# Side-chain replacements in an antibody Fv against a Streptococcus suis bacteriocin immunity protein

The target is a bacteriocin immunity protein from Streptococcus suis, or possibly one domain of it: METREKIMEELINLILNPTTTAEERKLLVAYKQEFERTRDTERTILALAESIRKLAVRNVFYRISLSPGLSQFYKKISAYGEWEKNLGRGLIATGIIR

The starting antibody Fv is: VH: QVQLVQSGAEVKKPGASVKVSCKAFGYTFTSSLIHWVRQAPGQGLEWVGWINPGDGKTNYAQKFQGRVTMTRDTSISTAYMELSRLRSDDTAVYYCARQLYNRLNFDIWGQGTMVTVSS VL: DIQMTQSPSSVSASVGDRVTIACRASESIDFLLNWYQQRPGKAPQLLIYAASKLQSGVPSRFSGSGSGTDFTLTINSLQPEDFATYYCQQMFGDSVTFGGGTKLEIK

Predicted starting complex, target first:
Amino acid sequence: METREKIMEELINLILNPTTTAEERKLLVAYKQEFERTRDTERTILALAESIRKLAVRNVFYRISLSPGLSQFYKKISAYGEWEKNLGRGLIATGIIR
Amino acid sequence: QVQLVQSGAEVKKPGASVKVSCKAFGYTFTSSLIHWVRQAPGQGLEWVGWINPGDGKTNYAQKFQGRVTMTRDTSISTAYMELSRLRSDDTAVYYCARQLYNRLNFDIWGQGTMVTVSS
Amino acid sequence: DIQMTQSPSSVSASVGDRVTIACRASESIDFLLNWYQQRPGKAPQLLIYAASKLQSGVPSRFSGSGSGTDFTLTINSLQPEDFATYYCQQMFGDSVTFGGGTKLEIK
């Protein structure tokens, strides 16, 4: 069970979710295609998380929210990105947050 | 057998309202969306909106904002569409259709309800 | 709203013919296109979803293809029951839209 495969499964489920907005669906489809093109899973996850964060910030400005499914997904991948970003490549913080 | 059964034909005068019902059979009513689609005589299909029977949330096409209200009664597995301030160009067959979660299509349609608006 | 353009608006064909119907979206909808068949006096029925997947019970003479903005429905070896109106549909956007329909008539 690879992280890439789990991310792809969740992306497809969100793309198909009726509560996902058109703007969110465009973003998710773009990253589904990017995951299909590249083997750099870590950087692609981080880019995806950053893109969702930018959308969430923009939505607050317009007084709207991320769809519930995307919000939950973002929480999962943003925590993952924080580990990779803050702790360096050789350090695992999973024992602290498991 | 999964099906959607709609109320019978209606004849209305301009300015009146109409409420069409759509009763679900053979599946868990609150586990899917119900859409409403209309078709004027000899014309194509036009989306009106959807309701989520689970929480009652709705989404209406811009054209119908302010004139359409979608509701449901989960105790009898029935969705409703009410259209107010009727005009002659609201004459159409009104369909309900099911959208399963994690699907972007309409897999089951009701038989349609003819609404005729004439002065 | 995402506009869906179908062509042709009607086609005359004979039993046994091959017919192709086109659908174009005003912006990319990836693979998320549906085809419906509507026989006269009946409700529409789902025929193909996700551009190319046949709904349960749909004969294999129906096929769909395309992605992005350009999609095609193909009917091989037409049967008498295939004379109907066909609609493409997108649900990628926040609003649902249908193509204008293609009426398939017996020649």

The site comprises a target loop around Pro18 and the helices flanking it, with Ile15 and Leu16 on one side and Ala22 through Gln33 on the other. Antibody residues carry the prefix H: (heavy chain) or L: (light chain), and target residues carry none. Numbering is sequential along each chain. All structures and binding outcomes are computed, and none has been measured.

At the start, H:Leu33 and H:Tyr101 rest against Pro18, while H:Leu104 meets Leu16 and Arg25. In CDR-L1, L:Glu27 forms a salt bridge with Lys26, L:Asp30 contacts Val29 and hydrogen-bonds to Gln33, and L:Phe31 lies against Lys32. CDR-L3 engages the same stretch through L:Phe92 and L:Asp94. Each variant is made from, and compared with, the best design so far, called the incumbent.

## CDR-L3 and CDR-H3 around Arg25

The variant combining L:F92Y and L:G93Y is predicted to bind worse. L:Phe92 lies across Arg25, Lys26 and Val29 and makes a backbone hydrogen bond to Arg25, while L:Gly93 only grazes Ala22 and Arg25. The variant cannot be placed reliably, so its contacts are unknown. A ring in place of glycine may crowd the helix or reshape the loop.

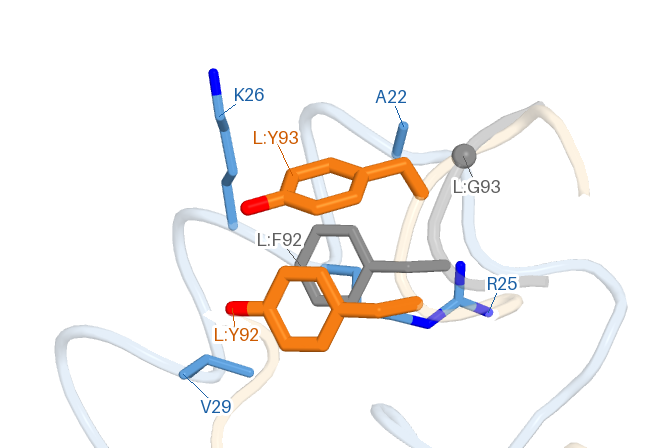
L:F92Y and L:G93Y are shown with Ala22, Arg25, Lys26 and Val29, with old side chains in gray, new ones in orange and target residues in blue. These views use one predicted model apiece and draw its polar contacts as dashes; some don't hold up in repeat predictions, and the text doesn't count them.

H:L104F alone comes out behind in the prediction. The leucine sits against Leu16 and Arg25, and no dependable arrangement emerges with phenylalanine. Both are hydrophobic, which suggests a problem of size or shape.

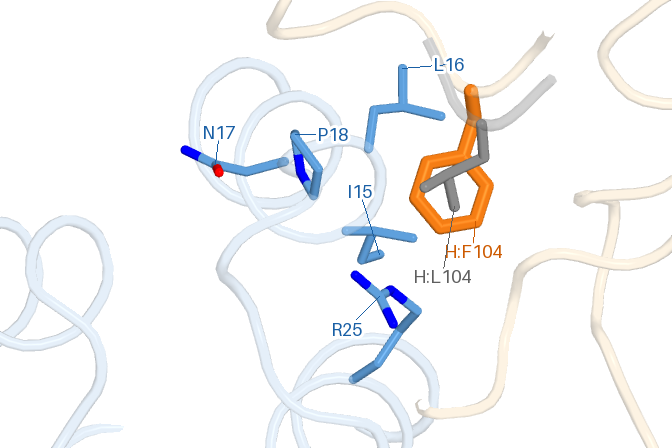
H:L104F is shown with Ile15 through Pro18 and Arg25.

For L:F92W with L:G93Y, the predicted effect is negative. Whether the larger indole can keep the phenylalanine's contacts with Arg25, Lys26 and Val29 is unclear, because the binding geometry is uncertain. The accompanying tyrosine could equally be responsible.

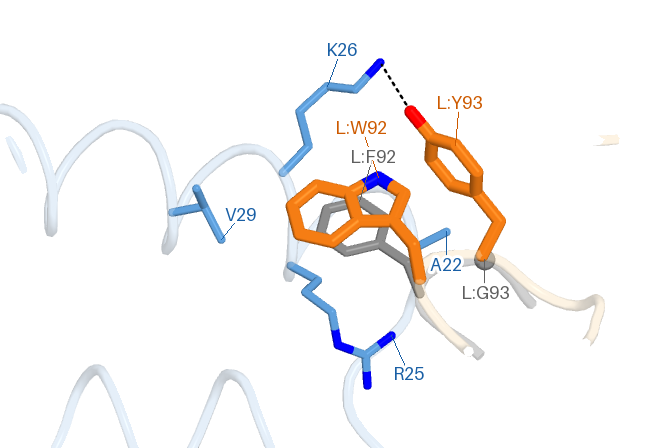
L:F92W and L:G93Y appear beside Ala22, Arg25, Lys26 and Val29.

Pairing H:L104W with L:D94M is predicted to impair binding. Tryptophan adds bulk where leucine meets Leu16 and Arg25, and methionine replaces an aspartate that touches Ala22 and hydrogen-bonds to its backbone. Crowding and a lost polar contact are both plausible, but the modelled complex is too uncertain to show either.

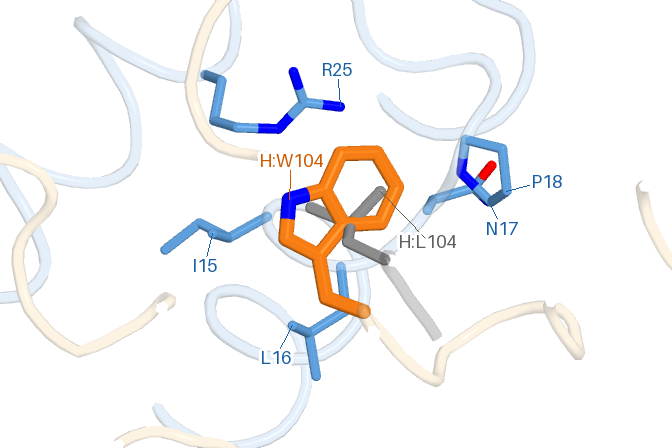
H:L104W is shown with Ile15 through Pro18 and Arg25.

The variant with L:G93L and L:D94S is predicted to bind worse, so the starting design remains the incumbent. Its contacts are unresolved. Serine may be too short to reproduce the aspartate's bond to Ala22, and leucine may need room that glycine does not.

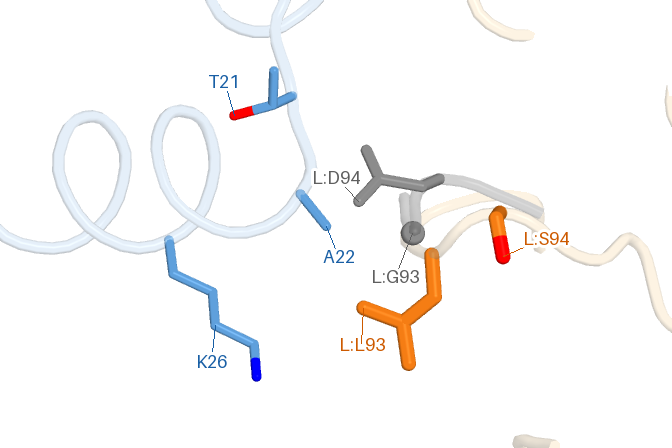
L:G93L and L:D94S appear beside Thr21, Ala22 and Lys26.

L:M91A is predicted to bind far better and is carried forward. Methionine and alanine both merely brush Arg25, and the changes appear elsewhere. H:Leu104 trades Arg25 for Pro18, L:Asp30 loses its hydrogen bond to Gln33, and L:Phe92 no longer packs against Val29. These contacts do not explain so large a gain, although a smaller side chain may let the neighboring loops settle more favorably.

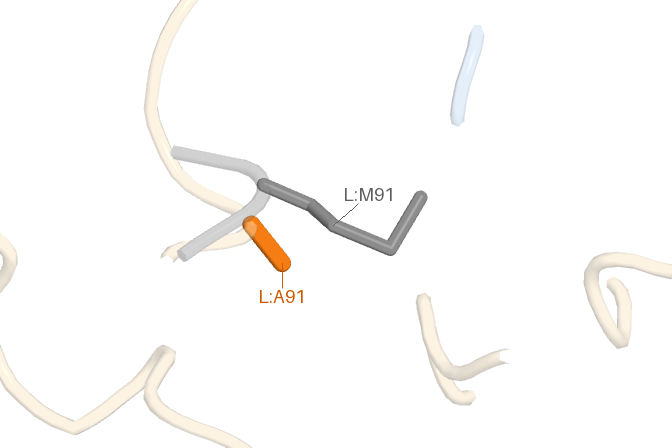
L:M91A is shown, with no target residue close enough to draw.

## CDR-H1 and other contacts around Pro18

Together, H:L33W and L:G93L come out far behind the new incumbent in the prediction. They enlarge both the residue resting on Pro18 and the glycine skimming Ala22 and Arg25. Excess bulk is a reasonable inference, though there is no trustworthy structure in which to locate it.

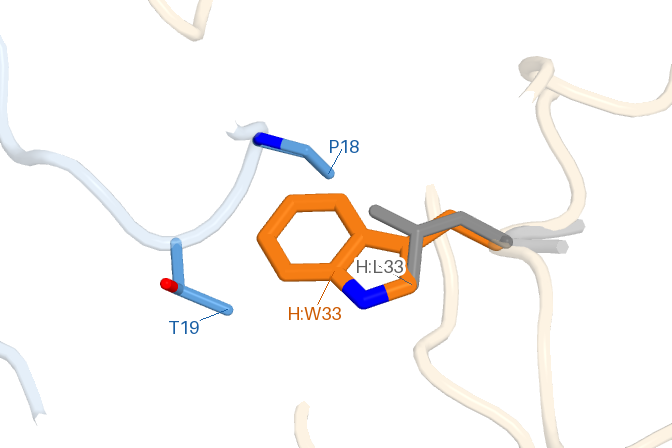
H:L33W is shown with Pro18 and Thr19.

The predicted effect of H:S31D is negative. Neither serine nor aspartate makes a persistent contact with the target, so direct contacts do not account for the result.

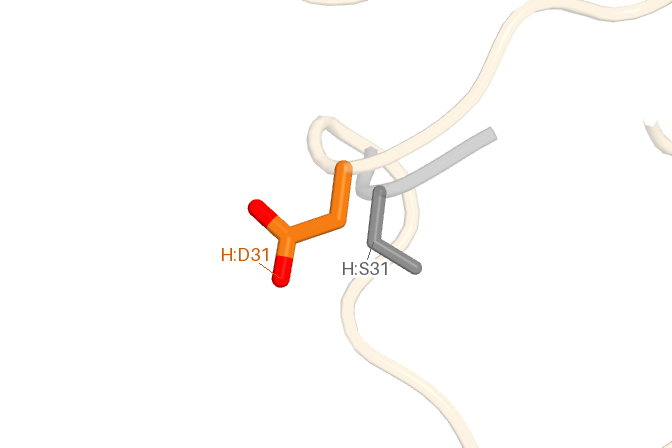
H:S31D is shown, with no target residue near enough to appear.

H:L33V with H:L104V is predicted to improve binding, and both join L:M91A in the incumbent. H:Val33 keeps its contact with Pro18, while H:Val104 keeps Leu16 and gives up Pro18. H:Trp50 now reaches Thr19, and H:Gln99 packs against Pro18 and hydrogen-bonds to the Leu16 backbone. In exchange, H:Tyr101 loses Pro18 and L:Asp30 loses a salt bridge with Lys32. Shorter hydrophobic side chains may let the target loop sit closer to the heavy chain, but neither valine is tested alone.

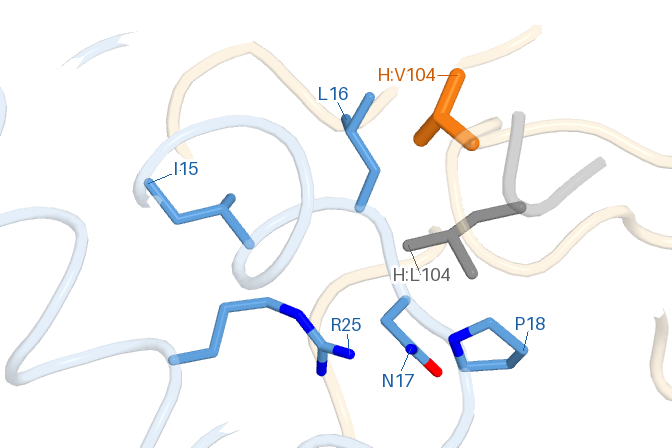
H:L104V is shown with Ile15 through Pro18 and Arg25.

The variant carrying L:F31V and L:G93K is predicted to bind far worse. In the incumbent, L:Phe31 spans Ile15, Leu16 and Lys32, a surface that valine is probably too small to cover. Lysine would also bring positive charge near Arg25. Both readings are tentative, since the variant has no well-defined placement.

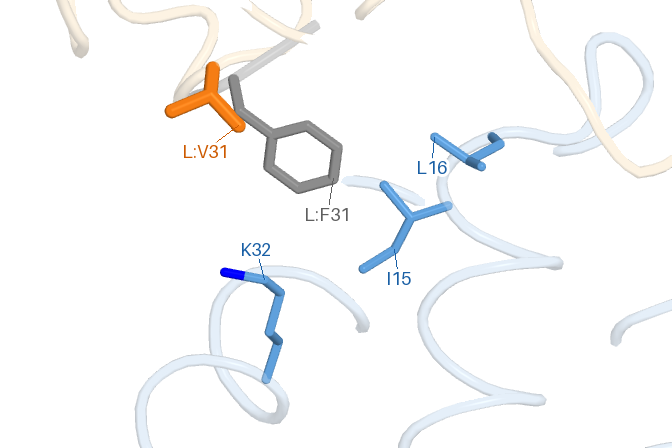
L:F31V is laid onto the earlier design's pose, beside Ile15, Leu16 and Lys32.

Combining H:V33W and H:N102R has a strongly negative predicted effect. Tryptophan adds Asn17 to the existing Pro18 contact, arginine packs against Asn13 where asparagine hardly reaches it, and L:Glu27 gains a salt bridge with Lys26. However, H:Gln99 loses its bond to the Leu16 backbone, and H:Tyr101 loses both its packing and its backbone-to-backbone hydrogen bond with Asn17. The added contacts appear to be worth less than those they displace.

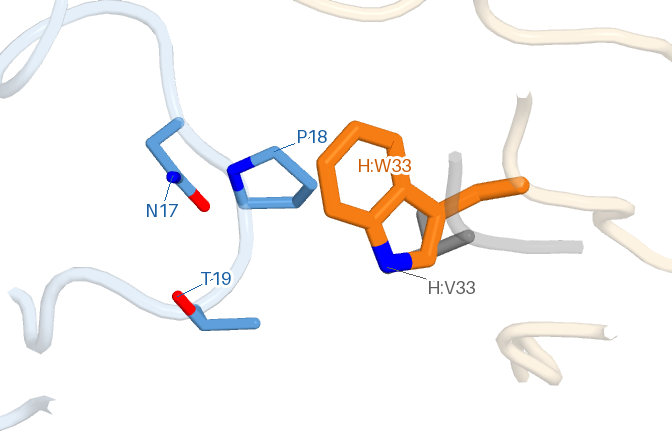
H:V33W is shown with Asn17, Pro18 and Thr19.

## The light chain along the helices

L:D30L with L:G93D is predicted to impair binding severely. L:Asp30 rests against Val29, which might seem a good partner for leucine, and an aspartate replacing L:Gly93 might seem to complement Arg25. No reliable complex supports either pairing, and the cause of the loss remains open.

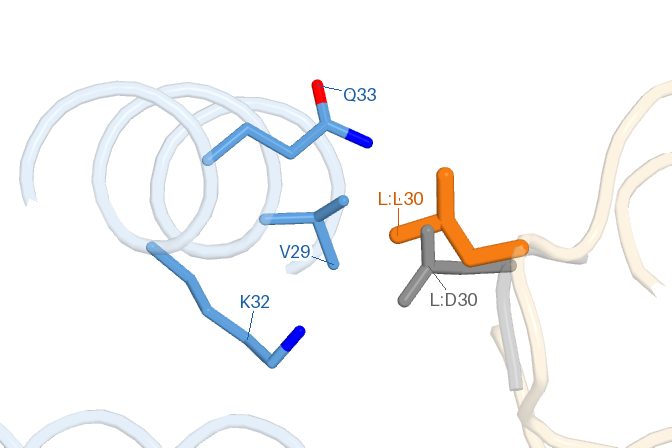
L:D30L is laid onto the earlier design's pose, beside Val29, Lys32 and Gln33.

The pair L:F92L and L:D94F comes out far behind in the prediction. It removes the aromatic ring lying along Arg25 and Lys26 and the polar side chain at Ala22. The new contacts cannot be assigned, but leucine offers no flat face for the long basic side chains, and a phenyl ring is a poor substitute for a hydrogen-bonding group.

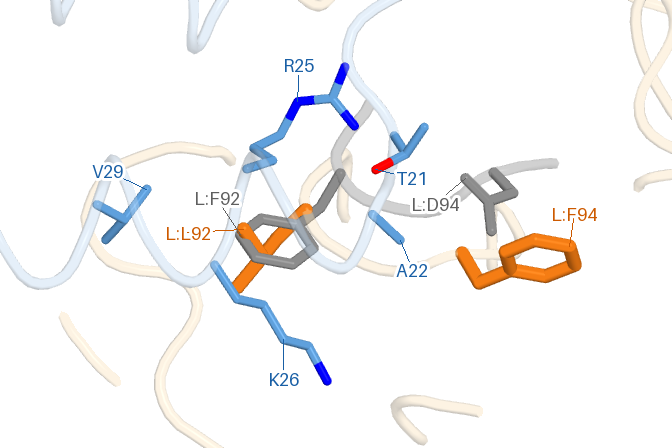
L:F92L and L:D94F appear with Thr21, Ala22, Arg25, Lys26 and Val29.

With H:N102S and L:F31Y, the Fv is predicted to bind much worse. Serine retains a marginal contact with Leu16 but none with Asn13. L:Tyr31 keeps Leu16 and loses the phenylalanine's packing with Ile15 and Lys32, and the bond from H:Gln99 to the Leu16 backbone disappears. The added hydroxyl may fit poorly on this largely nonpolar patch, although the serine may contribute too.

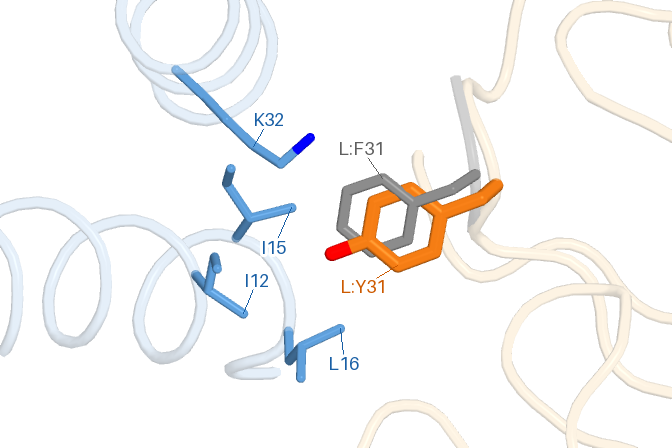
L:F31Y is shown with Ile12, Ile15, Leu16 and Lys32.

## CDR-H3 and the Asn17 to Thr19 loop

H:Y101G has a large negative predicted effect. Tyrosine lies against Asn17 and shares a backbone-to-backbone hydrogen bond with it, whereas the glycine variant finds no convincing position on the target. Glycine could in principle make the same bond, so the loss probably reflects missing side-chain packing or a more flexible loop.

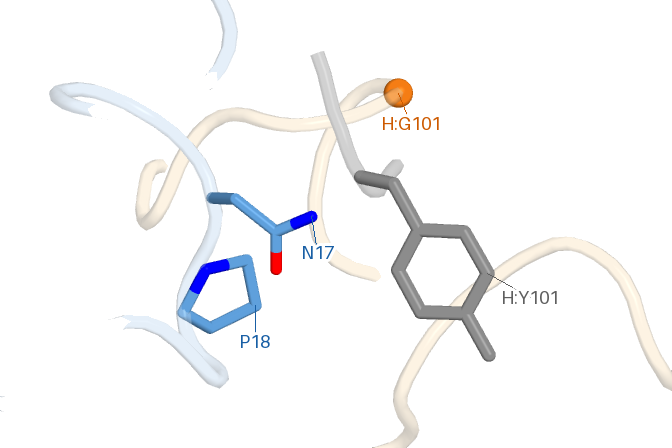
H:Y101G is laid onto the earlier design's pose, beside Asn17 and Pro18.

H:Q99L together with L:L32E is predicted to bind far worse. Leucine lacks the amide with which glutamine can bond to the Leu16 backbone, and glutamate puts a charge where L:Leu32 meets the nonpolar Ile15. Either could be costly, and the predicted geometry is too doubtful to distinguish them.

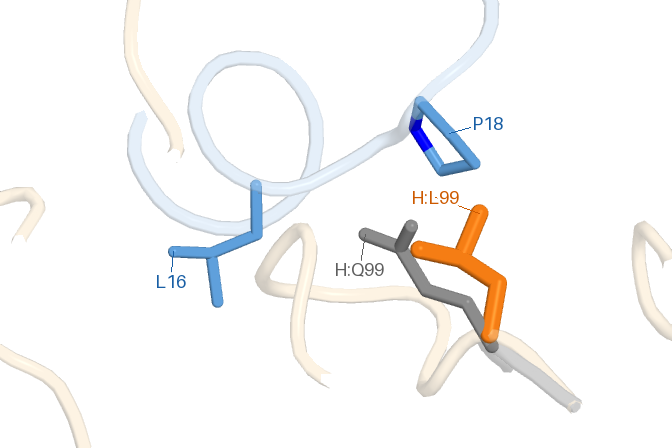
H:Q99L is laid onto the earlier design's pose, beside Leu16 and Pro18.

H:L100H comes out behind in the prediction. Leucine and histidine both make only glancing contact with Pro18, so the interface offers no clear explanation.

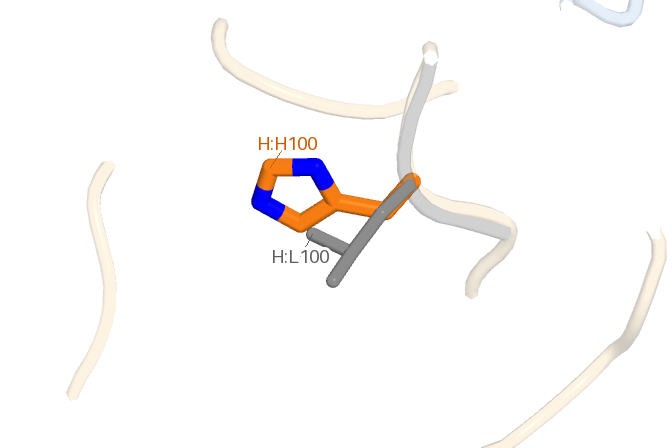
H:L100H is shown, with no target residue within drawing range.

The combination of H:Y101M and H:F106M is predicted to bind better and becomes the incumbent. H:Met101 keeps a backbone hydrogen bond to Asn17 and extends the packing from Asn17 alone to Pro18 and Thr19. A flexible side chain may follow this loop more closely than a rigid ring. Neither H:Phe106 nor H:Met106 has a lasting target contact, but an indirect contribution cannot be excluded.

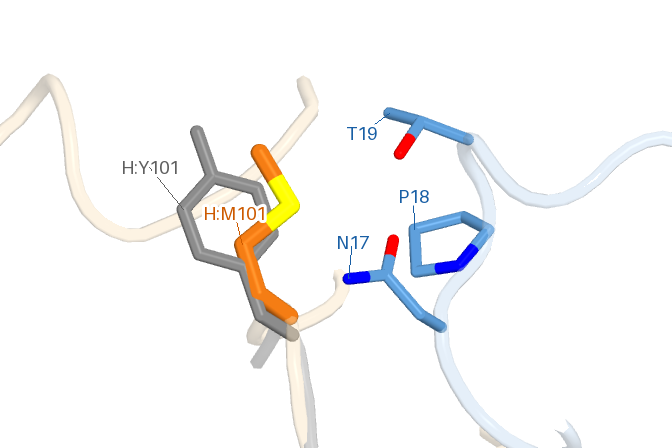
H:Y101M is shown with Asn17, Pro18 and Thr19.

## The whole interface

The best design overall carries H:L33V, H:Y101M, H:L104V, H:F106M and L:M91A. It is predicted to bind far better than the starting Fv, and its interface is modelled with confidence.

Its sequence is: VH: QVQLVQSGAEVKKPGASVKVSCKAFGYTFTSSVIHWVRQAPGQGLEWVGWINPGDGKTNYAQKFQGRVTMTRDTSISTAYMELSRLRSDDTAVYYCARQLMNRVNMDIWGQGTMVTVSS VL: DIQMTQSPSSVSASVGDRVTIACRASESIDFLLNWYQQRPGKAPQLLIYAASKLQSGVPSRFSGSGSGTDFTLTINSLQPEDFATYYCQQAFGDSVTFGGGTKLEIK

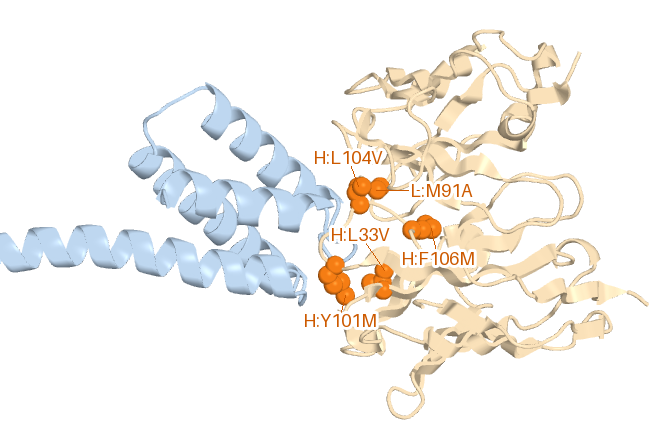
The final complex shows the target in pale blue and the Fv in pale orange, with side chains that differ from the start as orange spheres.

The predictions favor a close fit around Leu16 to Thr19. This means compact hydrophobic residues at H:33 and H:104, a glutamine at H:99 bonded to the Leu16 backbone, and H:Trp50 against Thr19. At H:101 they favor a side chain such as methionine that lies along the loop while the backbone hydrogen bond to Asn17 is preserved.

On the light chain, the favored design has alanine at L:91, the only replacement with a predicted benefit shown in isolation. It retains nonpolar L:Phe31 and L:Leu32 against Ile15, L:Asp30 beside Val29, aromatic L:Phe92 along Arg25 and Lys26, and polar L:Asp94 at Ala22. Support for keeping these residues, and L:Gly93, comes from paired replacements, so their individual weights are uncertain.

The predictions argue against large aromatics at H:33 and H:104, glycine at H:101, aspartate at H:31 and histidine at H:100. They also disfavor extra contacts that come at the expense of the backbone hydrogen bonds at Leu16 and Asn17.